# Side-chain swaps in a minibinder against a mycobacterial DUF2314 protein

The starting design was an 86-residue helical minibinder that lay with its first and fourth helices against the target, a DUF2314 domain-containing protein from Mycobacterium. All structures here were modelled, and their effects on binding were computed rather than measured.

Target sequence: MLAAVFGAGSPVVPMMHDDALNAASQRARSKLPALRALFNNGLAPGGFLLLKAPFDAADGVREWMWVEVSSWTDDAITGFLVNEPASSLDLHAGQTVEVAESTVFDYMHKRSDGVIDGNETERLICSRLN

Starting binder: MSDIPPYKQFEIFRSLFRLVRGYVEHRDEPGRFSPEEREDGEFILGLLLEYRSEEELAAMSDPEFFRAYYEVAKRHGEEFVERFFQ

The predicted pose of the binder on its target:
């Protein structure tokens, strides 16, 4: 079913009191310097690098969305959204956005061998569903 | 059809975007794509060409191309699911 890719932003909401989820996010965040270097050296053909970051609506709702990286400099990450928000956010798939590195929650990297690395936070949430 | 976890569906969808993006630019290069990649690339390119010319697709930025890809996958969702998410 394509609903997971078309109809919503990330279903993962950081829980202030979810130690396992926060630990998974911290592990992902520890990889960011290496991922930046890897991105700037050039991704493999057919590869991609996504970063999960928060976006705030005017009504105070926060939604974490996936951003495909287009450029990554010292001060900012520029990329485009790869899903639609589930909330009232006025953002759209394909829209160019800027992300502060300090707000990144998780990553997803498709490597040259075809393996998808990262996304531990969503894999953790998925493992809890029955 | 929902035995593929949502995060895997998302991964497949992203991988297909990068495949067709590369296919539009490089499909004429011998040995660049496997036969399976060519079949998948041609299928998705065929959908894109119902709405855009080749010249328009070649001129698009990655965000623009992704938006076009997203819209055809959405409009042809049943076909997309049957082919790629079984």
């Amino acid at each position: 079913m394509l609903a997971a890719v078309f109809g919503a932003g990330s279903p993962v909401v950081p829980m202030m009191h979810d130690d396992a989820l926060n630990a998974a996010s911290q592990r992902a965040r520890s990889k960011l310097p290496a991922l930046r270097a890897l991105f700037n050296n050039g991704l493999a053909p057919g590869g991609f690098l996504l970063l999960k970051a928060p976006f705030d609506a005017a009504d105070g709702v926060r939604e974490w969305m996936w951003v495909e990286v287009s450029s990554w400099t010292d001060d900012a990450i520029t990329g485009f959204l790869v899903n639609e928000p589930a909330s009232s956010l006025d953002l759209h798939a394909g829209q160019t956005v800027e992300v502060a590195e300090s707000t990144v929650f998780d990553y997803m990297h498709k490597r040259s061998d075809g393996v998808i690395d990262g996304n531990e936070t969503e894999r953790l949430i998925c493992s809890r569903l029955n | 059809m929902s035995d593929i976890p949502p995060y895997k569906q998302f991964e497949i969808f992203r991988s297909l975007f990068r495949l067709v993006r590369g296919y539009v630019e490089h499909r004429d290069e011998p040995g660049r794509f496997s036969p399976e990649e060519r079949e998948d690339g041609e299928f998705i390119l065929g959908l894109l060409l119902e709405y855009r010319s080749e010249e328009e697709l070649a001129a698009m930025s990655d965000p623009e191309f992704f938006r076009a890809y997203y819209e055809v996958a959405k409009r042809h969702g049943e076909e997309f699911v049957e082919r790629f998410f079984q």

From binder helix 1, F10 and R14 reached a hydrophobic patch formed by target F48, L50, W66, V82 and M108. Binder R14 and R18 both paired with target E68, and binder S15 hydrogen-bonded to target K110. Helix 4 covered target F80 and F6, with its R67 salt-bridged to target E84. Each variant was compared with its parent, the best design up to that point.

## P to G at position 63

Swapping P to G at position 63 had no appreciable effect on predicted binding, and the parent stayed. The proline, in helix 4, had rested on target F80, whereas glycine only grazed F80 and G94. That ring contact apparently contributed little.

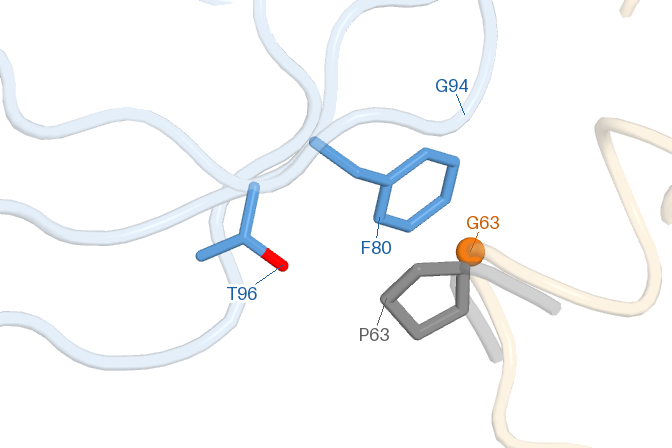
P to G at position 63 near target F80, G94 and T96, with the old side chain gray, the new one orange and target residues blue. Each close-up shows one of several predicted models, with close polar atoms joined by dashes; the text follows the consensus of the predictions, so the two can differ.

## E to D at position 11

As a result of E to D at position 11, predicted affinity was lost, and the swap was dropped. The glutamate in helix 1 had lain along target M108 and I116. The shorter aspartate kept I116 and formed a salt bridge with target K110, but no longer reached M108, while binder Y7 came away from target E122, R123 and C126. The new charge pair seemingly did not repay the lost packing.

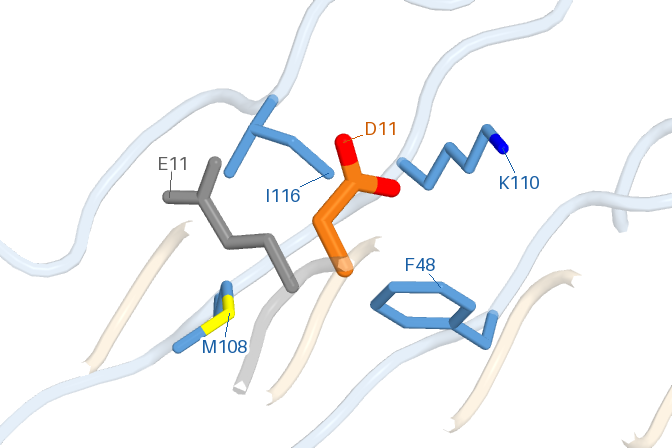
E to D at position 11, with target F48, M108, K110 and I116.

## E to I at position 11

Bearing E to I at position 11, the binder was predicted to bind about as strongly as the parent, which was retained. Isoleucine preserved the contacts with target M108 and I116, although binder Y7 lost target R123 and C126. This suggested that covering M108 mattered more than carrying a negative charge.

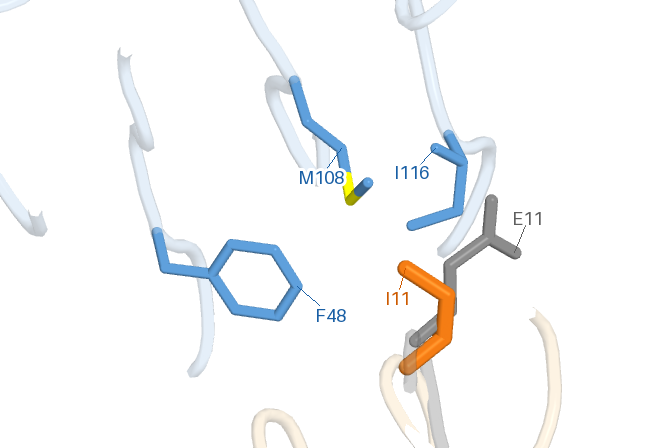
E to I at position 11, with target F48, M108 and I116.

## Y to T at position 7

Carrying Y to T at position 7, the binder was expected to bind much like the parent and did not replace it. The tyrosine in helix 1 had leaned against target E122, R123 and C126, of which threonine reached only E122. A large ring seemed dispensable at this edge.

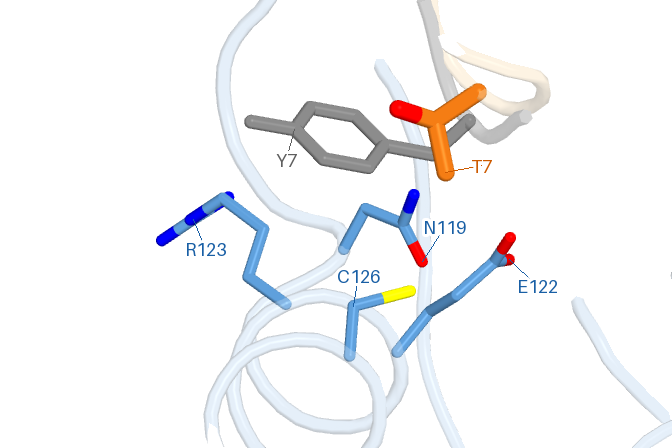
Y to T at position 7, with target N119, E122, R123 and C126.

## R to P at position 27

R to P at position 27 strengthened predicted binding, and this variant became the parent. Neither residue, in a binder loop, made lasting contact with the target. Proline may have stiffened the loop, but the contacts offered no explanation.

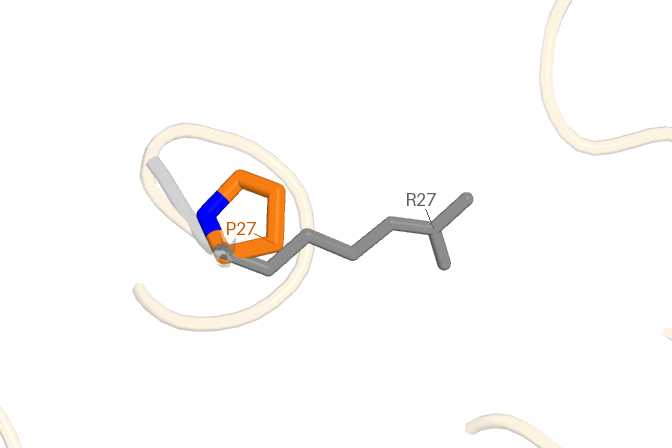
R to P at position 27, with no target residue near enough to show.

## R to E at position 18

For the variant with R to E at position 18, predicted affinity rose, and the swap was carried forward. Glutamate still lay against target G46 and F48 from helix 1, but it replaced arginine's salt bridge to target E68 with a nearby like charge, ordinarily a penalty. Elsewhere, binder Q9 met target V5, binder F10 met target F6 and binder E11 hydrogen-bonded to target N119, while binder F17 left target F80. The gain may have come from this resettling of the helix.

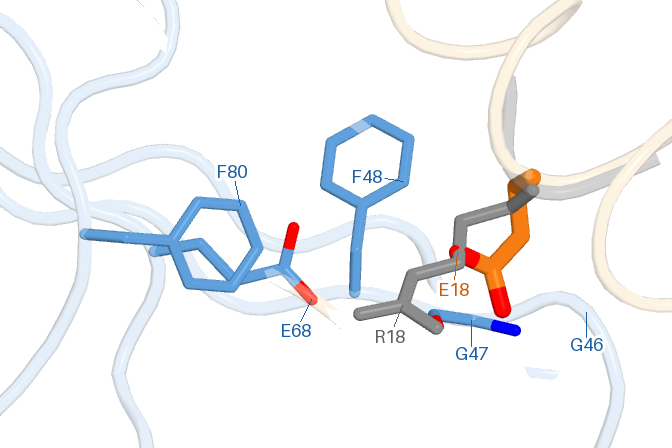
R to E at position 18, with target G46, G47, F48, E68 and F80.

## F to L at position 10

F to L at position 10 weakened modelled binding and was discarded. In the parent, this helix 1 phenylalanine spanned target F6, G7, L50, W66 and M108. Leucine reached only W66, and binder E11 lost its hydrogen bond to target N119. The smaller side chain probably underfilled a site suited to a broad aromatic ring.

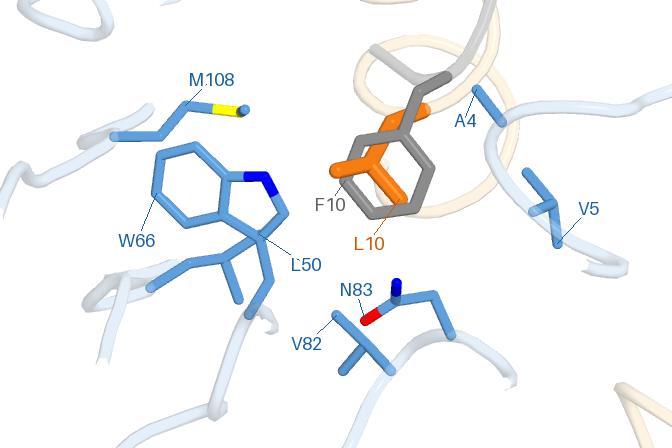
F to L at position 10, with target A4, V5, L50, W66, V82, N83 and M108.

## P to M at position 63

With P to M at position 63, computed affinity declined, so proline stayed. Methionine kept the contact with target F80 and extended to T96, so lost packing did not explain the result. Since glycine had been tolerated, a long, flexible side chain may simply have fitted poorly here.

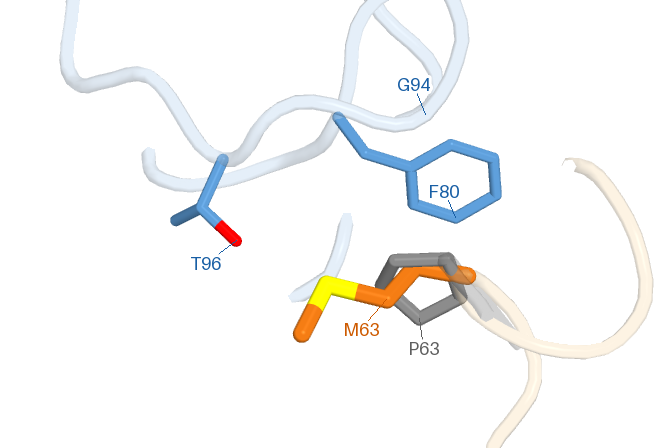
P to M at position 63, with target F80, G94 and T96.

## S to Y at position 15

Bearing S to Y at position 15, the binder was predicted to bind far less strongly, and the variant was set aside. The serine in helix 1 had hydrogen-bonded to target K110, which tyrosine merely brushed. Binder F10 also lost target F6 and G7, and the bond from binder E11 to target N119 disappeared. The bulky ring likely disturbed the seating of the helix while failing to replace serine's bond.

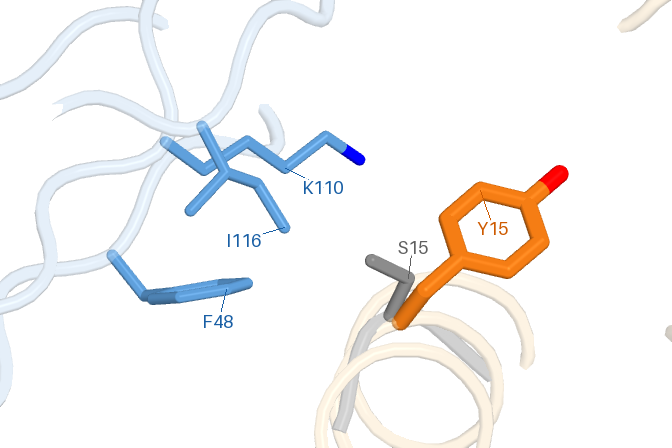
S to Y at position 15, with target F48, K110 and I116.

## F to W at position 85

Carrying F to W at position 85, the binder matched the parent in predicted binding, and phenylalanine stayed. Either ring, on the binder's C-terminal tail, rested against target V5. Nearby, binder A73 gained target F6 while several helix 1 contacts lapsed, so the larger ring brought no evident net benefit.

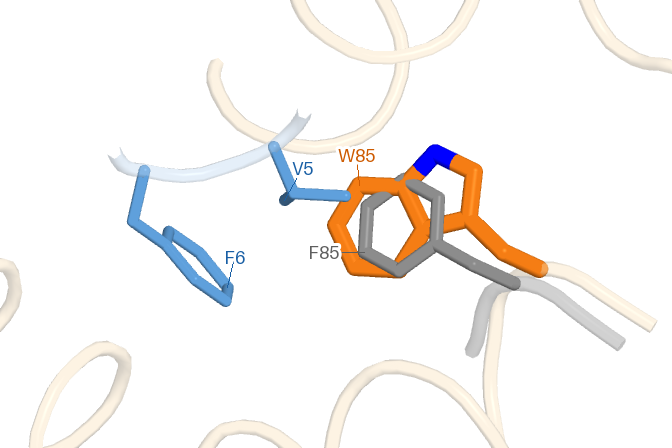
F to W at position 85, with target V5 and F6.

## Q to D at position 9

Q to D at position 9 left predicted binding essentially unchanged and was not kept. The glutamine in helix 1 had touched target A4 and V5, and aspartate retained V5. The position appeared tolerant of a shorter, charged residue.

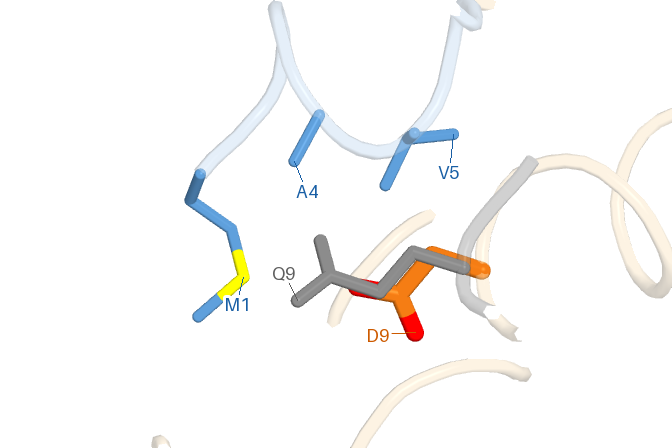
Q to D at position 9, with target M1, A4 and V5.

## E to R at position 11

For the variant with E to R at position 11, predicted affinity fell steeply, and glutamate stayed. Arginine kept target I116 but gave up M108 and the hydrogen bond to N119, and binder F10 lost target F6. As with aspartate, leaving M108 went with a worse outcome. A positive charge in the neighborhood of target K110 may have added to the cost.

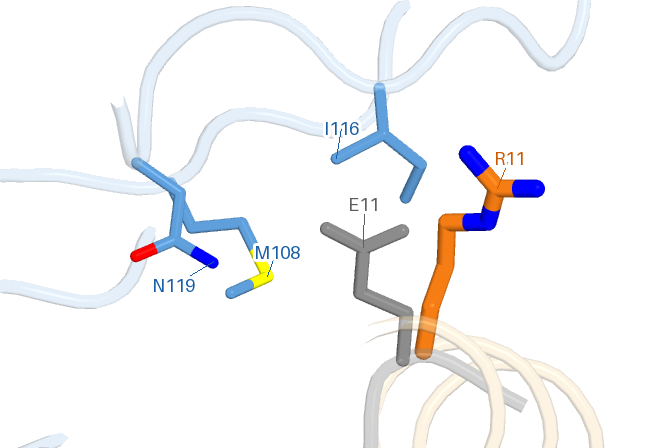
E to R at position 11, with target M108, I116 and N119.

## E to D at position 18

E to D at position 18 made no real difference to predicted binding, and the parent stood. The shorter aspartate only skimmed target G46, F48 and K110, and no longer sat close to E68. Binder R21 lost a salt bridge with target E68, while binder K74 gained one with target E84. Snug packing at position 18 was apparently not essential.

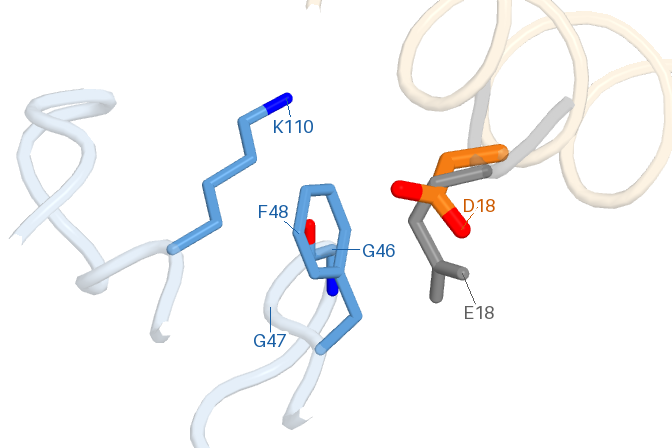
E to D at position 18, with target G46, G47, F48 and K110.

## R to M at position 14

As a result of R to M at position 14, predicted affinity was gained, and the variant became the parent. Methionine kept this helix 1 position against target F48, L50 and V82 but gave up the salt bridge to E68. Binder F17 returned to target F80 and binder R32 met target P45, while a few contacts near the target's N-terminus lapsed. A nonpolar chain probably suited this patch better than arginine, whose charge is costly to shield from water.

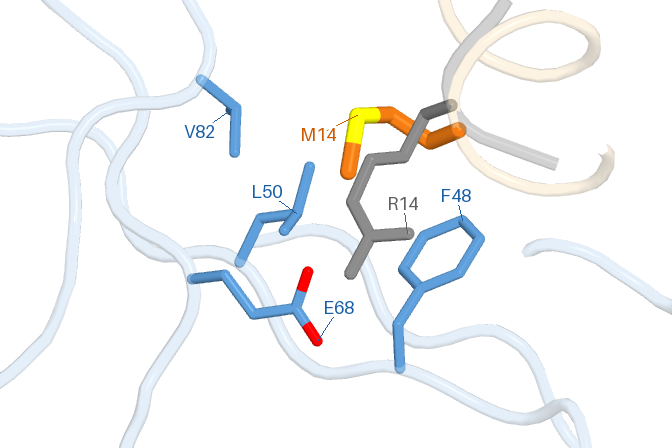
R to M at position 14, with target F48, L50, E68 and V82.

## A to R at position 58

Bearing A to R at position 58, the binder showed about the same predicted strength, so alanine stayed. Neither residue engaged the target steadily from helix 3, which presumably left the added charge without a partner there.

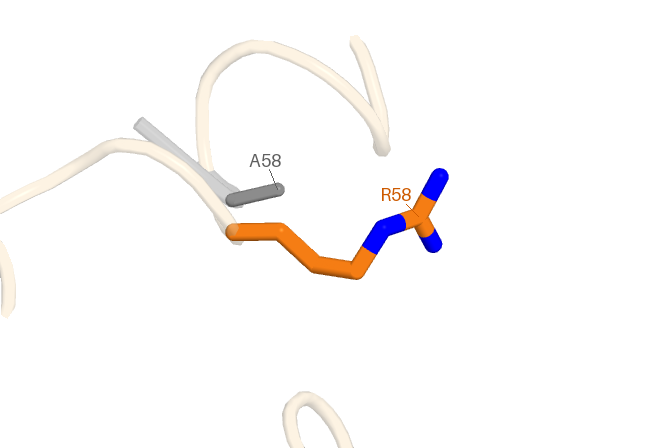
A to R at position 58, with no target residue near enough to show.

## G to A at position 77

Carrying G to A at position 77, the binder was expected to bind like the parent, which was kept. Alanine generally favors a helix more than glycine does, but neither made a persistent target contact from this spot in helix 4.

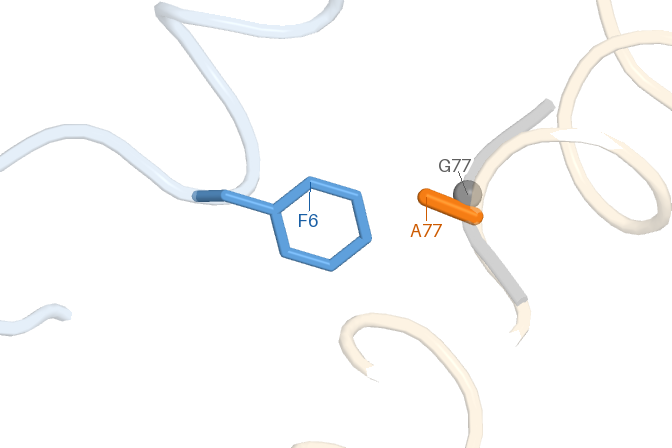
G to A at position 77, with target F6.

## H to Y at position 76

H to Y at position 76 left modelled binding about where it was and was not adopted. Neither ring in helix 4 held a contact with the target, consistent with a position outside the interface.

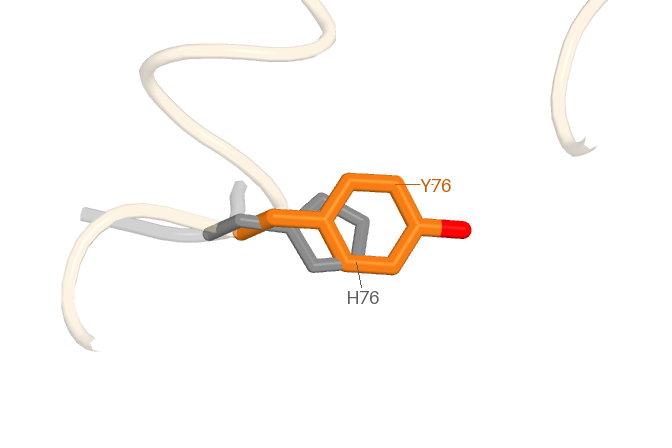
H to Y at position 76, with no target residue near enough to show.

## The resulting design and what the target wants

The best design combined R to P at position 27, R to E at position 18 and R to M at position 14. It was predicted to bind far better than the start, through a confidently modelled interface.

Final binder: MSDIPPYKQFEIFMSLFELVRGYVEHPDEPGRFSPEEREDGEFILGLLLEYRSEEELAAMSDPEFFRAYYEVAKRHGEEFVERFFQ

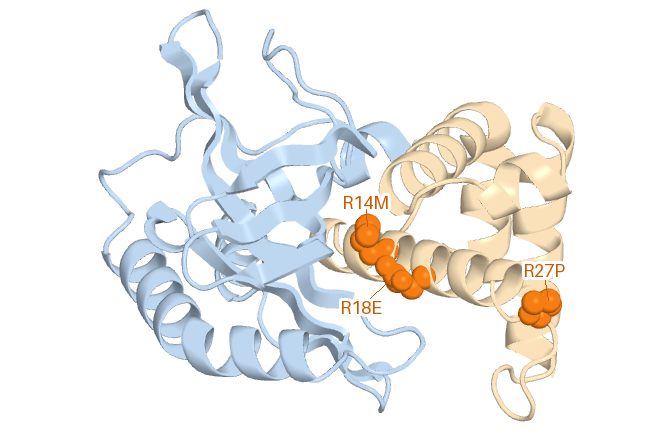
The final complex, with the target pale blue, the binder pale orange and the side chains that differ from the start as orange spheres.

The predictions favored nonpolar coverage of the target's strands by binder helix 1: an aromatic ring at position 10 over target L50, W66, V82 and M108, and methionine at 14 against target F48, L50 and V82. Position 11 did best with glutamate or isoleucine, both of which reached target M108 and I116, and position 15 with a small hydrogen-bonding serine beside target K110. Position 18 accepted either acid, and salt bridges from 14 or 18 to target E68 were not needed. Proline was favored at loop position 27, for reasons the contacts did not reveal.

Binder F13, F17, F66 and Y70 covered target F6, F80 and V82, and binder R67 paired with target E84, though none of these positions was varied. Positions 7, 9, 58, 76, 77 and 85 tolerated the swaps tried. The predictions argued against leucine at 10, aspartate at 11 and methionine at 63, and most strongly against arginine at 11 and tyrosine at 15.